Scientist: A tryptophan on a loop stands out at this site, alongside a helical stretch rich in charged residues. The target is a Zn-dependent protease from a Hyphomicrobiales bacterium, possibly just one domain of it.

Target sequence: MATRLETSPWADAHSPSVQDIGKLAEQAYRSLPGDFRALCGDLVVQVAEFASDEIIDELGGQSPYDLLGLFHPAGTLDDTGGSDSQMNVTHSVVLYRRAILDYWAEFEEPLGAIVTHILVNEIGRQYGLSDDDLEKIEIEAASEAERDARSLMQ

Starting minibinder: PSFYDYLSPEEMIIFLKIAIEELYENAEDEYARRLAEKLESVLREIEEEGLSDEEIRKKFRRKSKLILDFEVLSIGELIERVKRIRQ

The two are predicted to dock like this:
């Protein structure tokens, strides 16, 4: 018999990792409507644990828990949590894992829906989209993801 | 099956109480403290609202994975303690 840990129902239990958040975000972006994705073209998704104190201060925030994601236009430095900031060749969004997980623990929304919401709002804010436009984009994204899942099963 | 399918609702309540205690022992870590407070809120909701087994499982499901971020908490050790208490 394998060890209890190997055969237990929790053998694969883990918290969402940096890599898990990144993969979820890349999938979420690909599920956004093509018209929306065309606004920024190529997008790189990055993940950090928290925004840096410098970014929080710059944006007028009170806490690293207040900032779940941030859009960085091409040609600017990104914020990967104070580790290594790099000049962006393409547009990017940084997601702040611990702030996201703190939000996820508080509210009863799926993690994928939270990530989609962050992406749509951070990108949409840059292009002046209304709240109604953003809501429609999120609804379309959810519908497209469902259709893709059904198509793969056929 | 997932680890939350392994525990009964009564065992989930015990799990939450143990996890809250362990997280507060690390309360200098603000992330641990915030999670403990959220787990306390879940526990109060379970105890005050008379939730069905399925409702308890739903409330438990999303927060239990976050406990694994904390090195002082092992999911296997927590489950062993829960099962020992319920024997």

How do the two meet?

Colleague: The structures and outcomes here are all computed, with none measured at the bench. The binder's F3, Y6, I75 and I79 gather around that tryptophan, the target's W10. Binder helices 2 and 3 meet the target's Y65 and its stretch from R97 to E109. Each trial is compared with the template, meaning the best design so far.

Scientist: What does Y31M do to the starting binder?

Colleague: It underperforms in silico. Y31, on helix 2, rests against the target's R98, and an aromatic face may suit that arginine better than a flexible methionine does. The variant has no reliable pose, so this is an inference from the old contact.

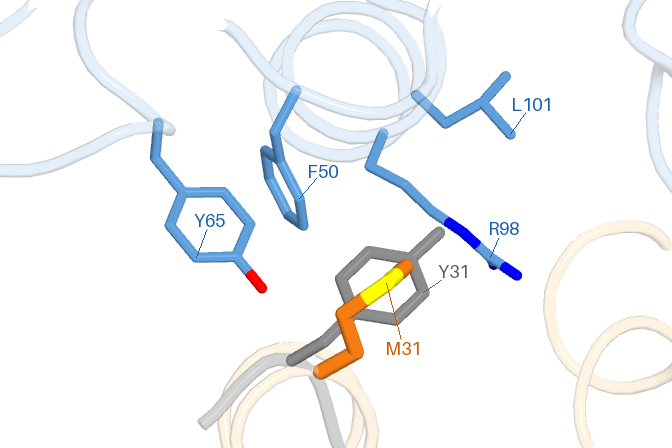
Y31M near the target's F50, Y65 and R98, with the old side chain gray, the new one orange and target residues blue. Dashes in these pictures mark polar contacts in a single prediction; the discussion ignores those that don't recur across predictions.

Scientist: And R62P/E80W?

Colleague: The pair is predicted to destabilize the complex greatly, and its placement is uncertain. R62, on helix 3, lies against the target's W104, E108 and E109 and hydrogen-bonds to the backbone of F107 and E109. Proline cannot reproduce those bonds and tends to break helices. It is the likelier cause, since E80 on helix 4 has no lasting target contact, but the changes are not separated.

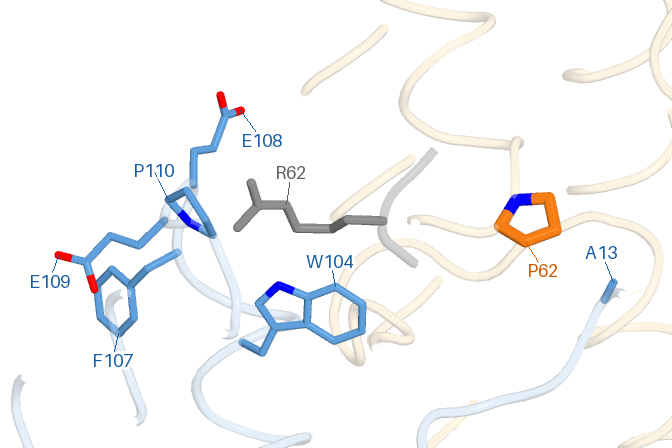
R62P laid onto the template's pose, near the target's W104, F107, E108 and E109.

Scientist: How does F3W/K38M fare?

Colleague: It underperforms by a wide margin in silico, with no dependable pose. In the template, the loop residue F3 touches the target's W10, while K38 on helix 2 forms salt bridges with the target's D102 and E106. Methionine gives up that charge, and tryptophan may crowd the loop. Either could account for the loss.

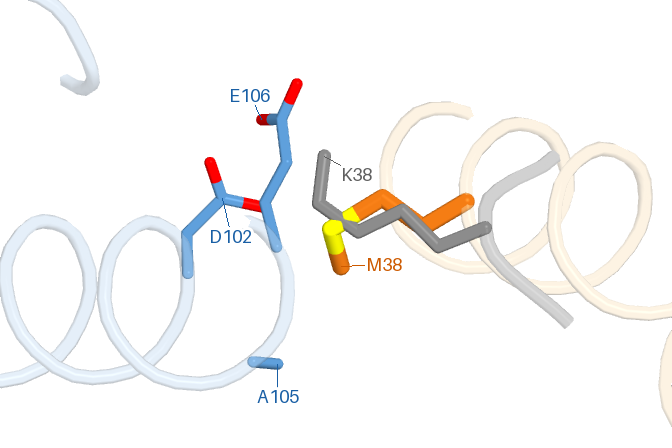
K38M beside the target's D102, A105 and E106.

Scientist: What about F3M/D69H?

Colleague: The prediction is a destabilized complex, with no clear binding geometry. D69, on helix 3, hydrogen-bonds to the target's S15 and pairs with R97. Histidine removes the negative charge facing that arginine, while methionine takes an aromatic ring away from the target's W10. Both may contribute.

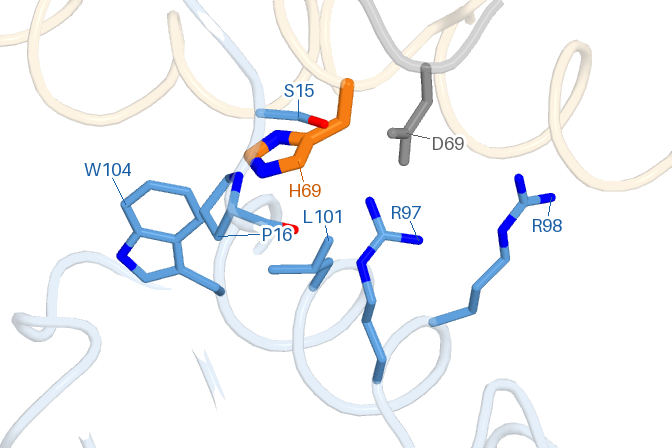
D69H laid onto the template's pose, near the target's S15, R97 and R98.

Scientist: Does P1M make a difference?

Colleague: It underperforms in silico. P1 begins the binder's opening loop and has no consistent hold on the target, and the variant cannot be placed reliably. The contacts leave this result unexplained.

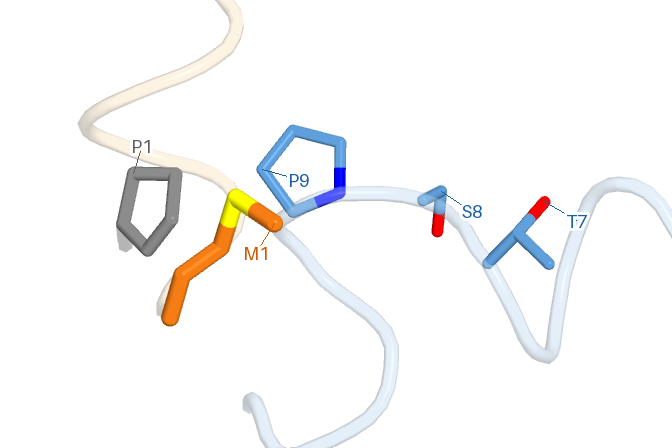
P1M laid onto the template's pose, near the target's T7, S8 and P9.

Scientist: What happens with R34I/E80D?

Colleague: Together they are predicted to destabilize the complex. R34, on helix 2, leans on the target's Y65 and forms a salt bridge with D102. A short, branched, nonpolar isoleucine may serve that spot poorly, though there is no trustworthy pose to inspect. E80D could matter too, because aspartate is less favorable in a helix than glutamate.

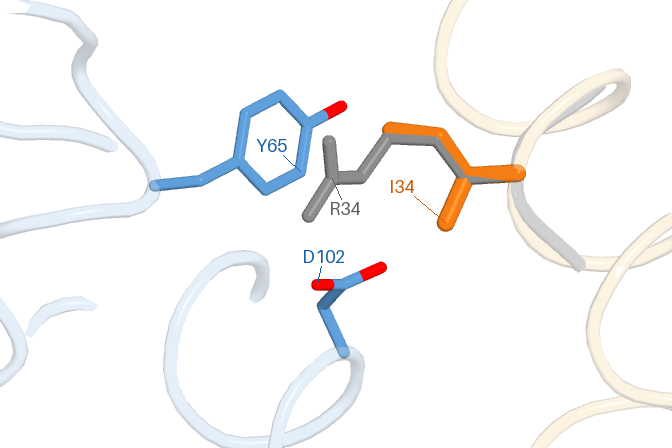
R34I laid onto the template's pose, beside the target's Y65 and D102.

Scientist: And Y31E?

Colleague: In silico it underperforms, and the pose is unresolved. Glutamate might seem a natural partner for the target's R98, but the opposite charge does not appear to make up for losing tyrosine's packing surface.

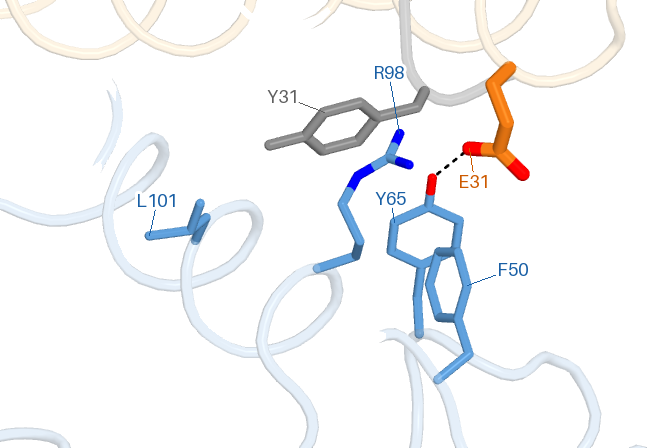
Y31E near the target's F50, Y65 and R98.

Scientist: What comes of R34M/I79F?

Colleague: The pair performs about level with the template in silico, so it is not kept. M34 still touches the target's Y65 but loses the bridge to D102, and F79 on helix 4 stays against the target's W10. The pose shifts: the binder's Y31 reaches target F50, K38 reaches target Y65, and R62 gains a salt bridge to target E108. Meanwhile R62 leaves target W104, and both R62 and K63 give up hydrogen bonding to the target backbone. These gains and losses may cancel.

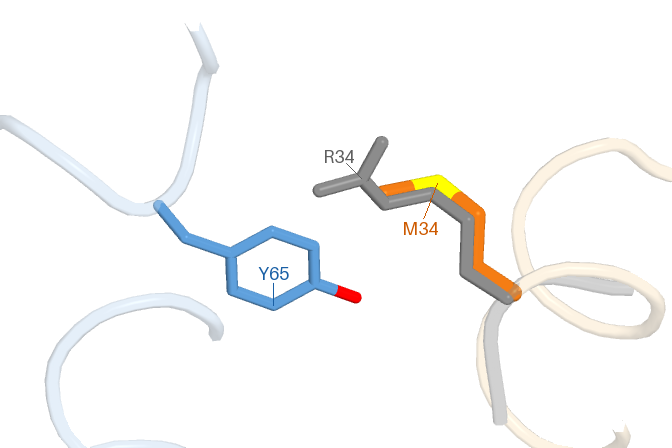
R34M beside the target's Y65, with the old binder laid onto the new pose.

Scientist: How about K63Y/G76I?

Colleague: This pair is predicted to stabilize the complex substantially, and it becomes the template. On helix 3, K63 touches the target's A105 and hydrogen-bonds to its backbone. Y63 drops the bond but keeps the packing, and a broad ring plausibly covers a small alanine well. On helix 4, G76 only grazes the target's W10, whereas I76 reaches L5, and replacing glycine may also steady the helix. The binder's Y31 gains contact with target F50, and R62 with target A105. The credit belongs to the pair.

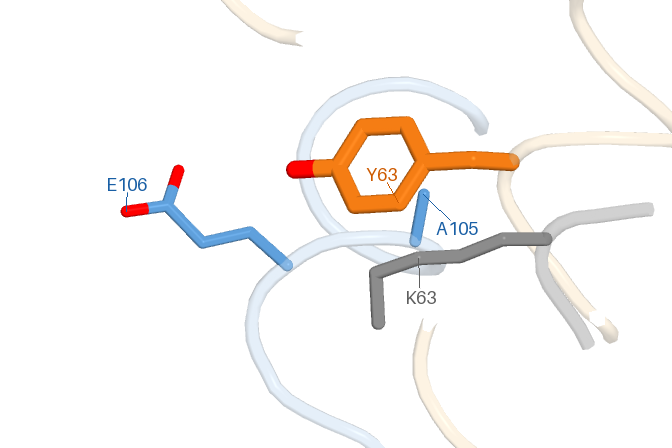
K63Y beside the target's A105 and E106.

Scientist: What does R34H do on that template?

Colleague: It outperforms in silico and is carried forward. Histidine keeps the contact with the target's Y65 and trades arginine's salt bridge to D102 for packing and a hydrogen bond there. A compact polar ring seems to suit both neighbors, and it offers a hydrogen bond that isoleucine and methionine side chains cannot.

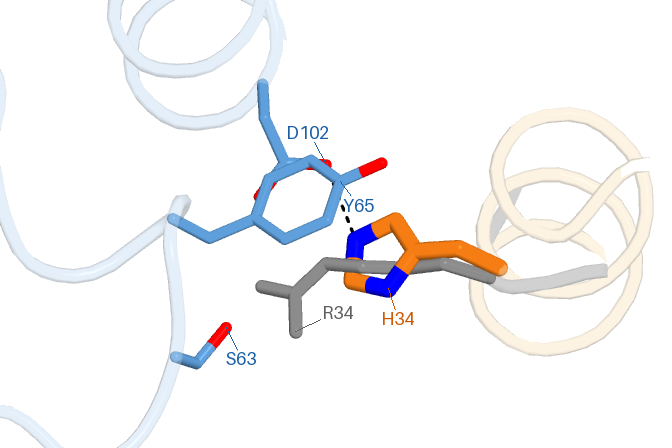
R34H with the target's S63, Y65 and D102.

Scientist: And I79V?

Colleague: Predicted stability is essentially unchanged, so the template keeps I79. Valine still lies against the target's W10, and the binder's K65 picks up a hydrogen bond to the backbone of target D12. A slightly smaller hydrophobic side chain appears to be tolerated.

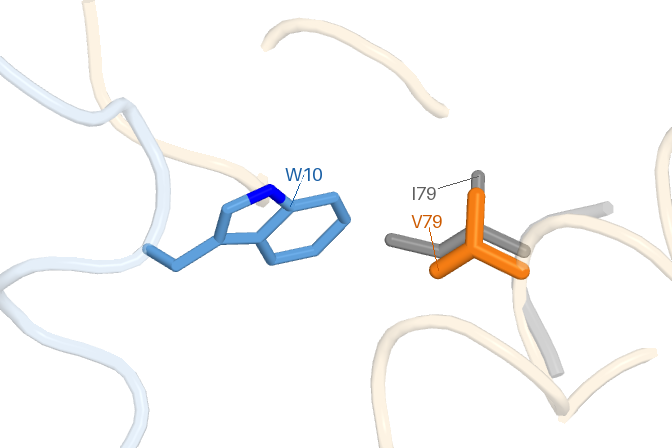
I79V beside the target's W10.

Scientist: What about I75R?

Colleague: It is predicted to destabilize the complex. I75, on helix 4, sits against the target's W10. Arginine keeps that contact, hydrogen-bonds to the W10 backbone and reaches target A13. The added contacts may not repay the cost of putting a long, charged side chain into a hydrophobic cluster.

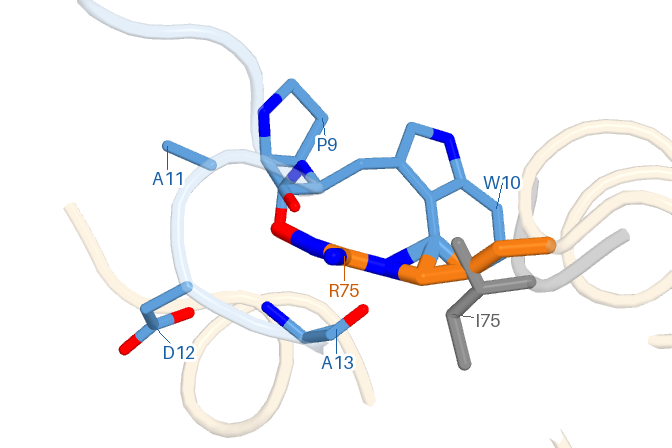
I75R near the target's W10, D12 and A13.

Scientist: How does R62Y turn out?

Colleague: It outperforms the template in silico and replaces it. Arginine here hydrogen-bonds to the backbone of the target's W104, F107 and E109. Tyrosine bonds to the backbone of E108 instead, while keeping the packing on W104, A105 and E108. The binder's K58 also comes against target E108. A rigid ring may fill this surface at less cost than holding a flexible arginine in place.

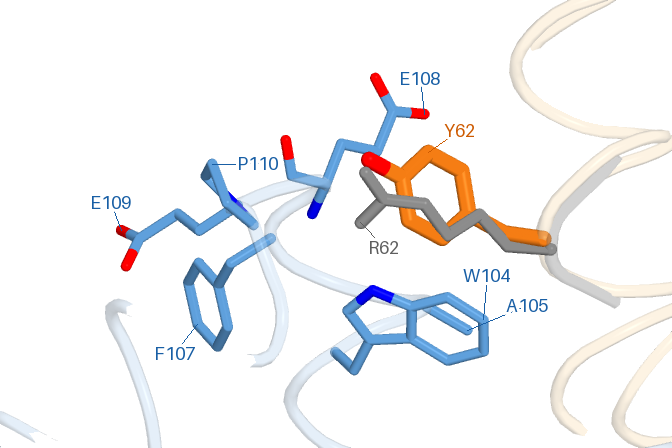
R62Y among the target's W104, A105, F107, E108 and E109.

Scientist: And Y63F/I79A?

Colleague: A large destabilization is predicted. F63 still meets the target's A105 and A79 still meets W10, while the binder's L66 loses touch with target W104. Alanine may cover too little of W10, even though valine suffices, or the hydroxyl of Y63 may matter in a way the contacts do not show. The trial cannot distinguish these.

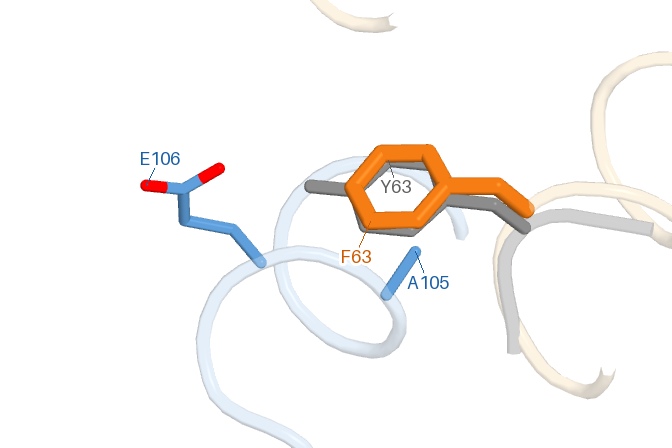
Y63F beside the target's A105 and E106.

Scientist: What does D69E/E80I give?

Colleague: It underperforms heavily in silico. Like the template's D69, E69 touches the target's S15 and forms salt bridges with R97 and R98, and it adds a hydrogen bond to S15. However, the binder's K65 loses its backbone hydrogen bond to that serine. The longer acid may disturb the local fit, or I80, which also stays clear of the target, may affect the binder itself. The contacts hardly explain a drop this large.

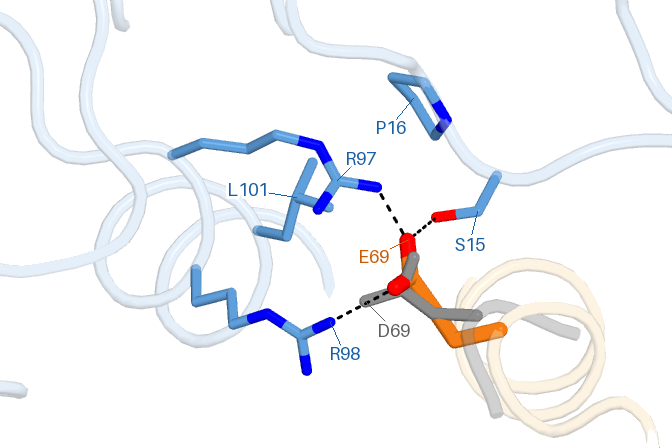
D69E near the target's S15, R97 and R98.

Scientist: What about I76E?

Colleague: It is predicted to stabilize the complex, and the template takes it on. I76 touches the target's L5 and W10, whereas glutamate makes no persistent target contact. The binder's opening loop now engages target D12, with hydrogen bonds from S2 and the F3 backbone, and packing from Y4. In exchange, F3 loses its backbone bond to target P9, Y62 loses its bond to the target's E108 backbone, and L66 leaves target W104. The benefit may be indirect, through a better seated loop, and hydrophobic packing at position 76 appears dispensable.

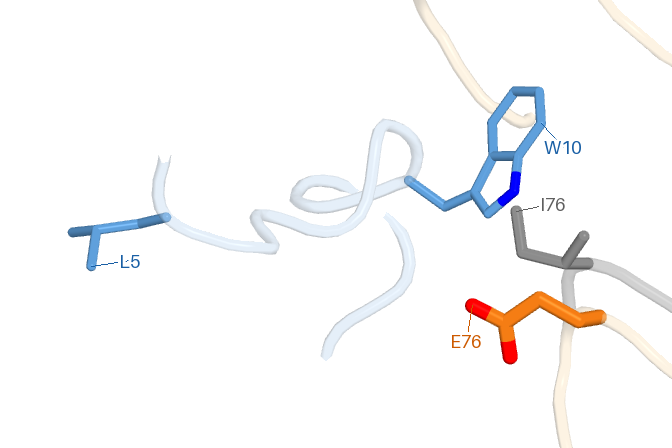
I76E near the target's L5 and W10.

Scientist: And Y31I?

Colleague: It roughly ties with the template in silico, so Y31 stays. Tyrosine now spans the target's F50, P64 and Y65, while isoleucine reaches only F50. The binder's P1 gains contact with target W10 and D69 hydrogen-bonds to target S15, although K65 leaves target H14. A ring is therefore not essential in this setting. The methionine and glutamate results come from a different template, so they are not directly comparable.

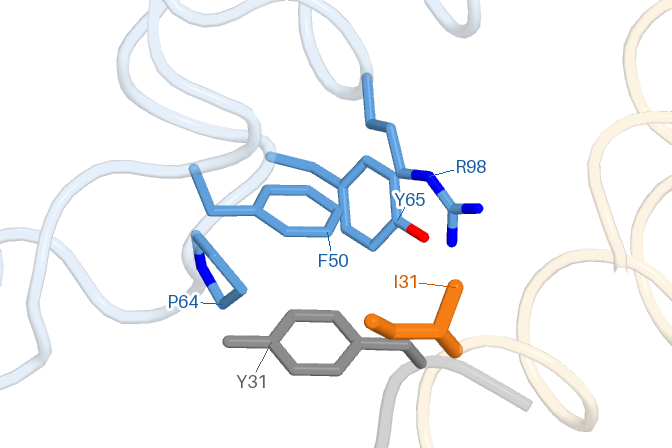
Y31I near the target's F50, P64 and Y65.

Scientist: How does K59Y/Y63E fare?

Colleague: It is predicted to destabilize the complex severely, leaving no credible pose. Tyrosine at 59, on helix 3, cannot form lysine's salt bridge with the target's E108. Glutamate at 63 removes the ring from target A105 and brings a negative charge near target E106. Both look unfavorable on this acidic surface, but their shares are unknown.

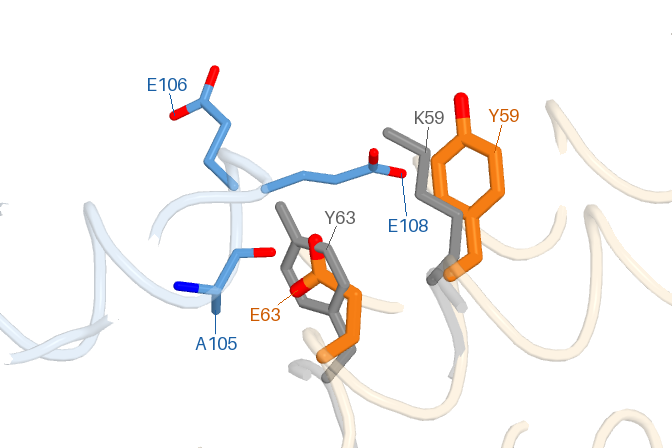
K59Y/Y63E near the target's A105, E106 and E108.

Scientist: Which design is best overall?

Colleague: The one carrying R34H/R62Y/K63Y/G76E relative to the start. It far outperforms the starting binder in silico and has a confidently predicted interface, though whether it really binds is unknown.

Final sequence: PSFYDYLSPEEMIIFLKIAIEELYENAEDEYARHLAEKLESVLREIEEEGLSDEEIRKKFRYYSKLILDFEVLSIEELIERVKRIRQ

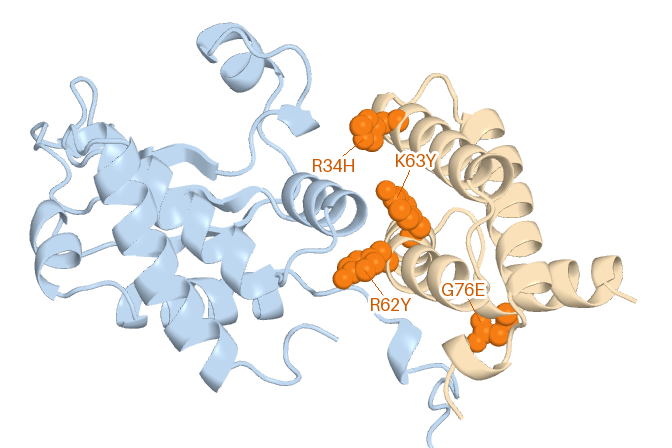
The final complex, with the target pale blue, the binder pale orange and the side chains that differ from the start shown as orange spheres.

Scientist: So what does this target want from a binder?

Colleague: The predictions favor a hydrophobic cluster around the target's W10, supplied by the binder's F3, Y6, I75 and I79, with valine tolerated at 79. Next to it, the opening loop engages target D12, and glutamate does better than isoleucine at binder position 76.

They also favor tyrosines at binder positions 62 and 63, with L66 alongside, covering the target's L101, W104 and A105. Histidine at binder position 34 suits target Y65 and D102, and tyrosine or isoleucine at 31 meets target F50. The best design keeps complementary charges too: K38 faces target D102 and E106, K58 and K59 face target E108, and D69 faces target R97 and R98.

The predictions disfavor arginine at binder position 75, methionine at 1, and, on the starting design, methionine or glutamate at 31. On the weaker evidence of paired changes, they also argue against proline at 62, alanine at 79, an acid at 63, and replacing F3, K38, K59, D69 or E80.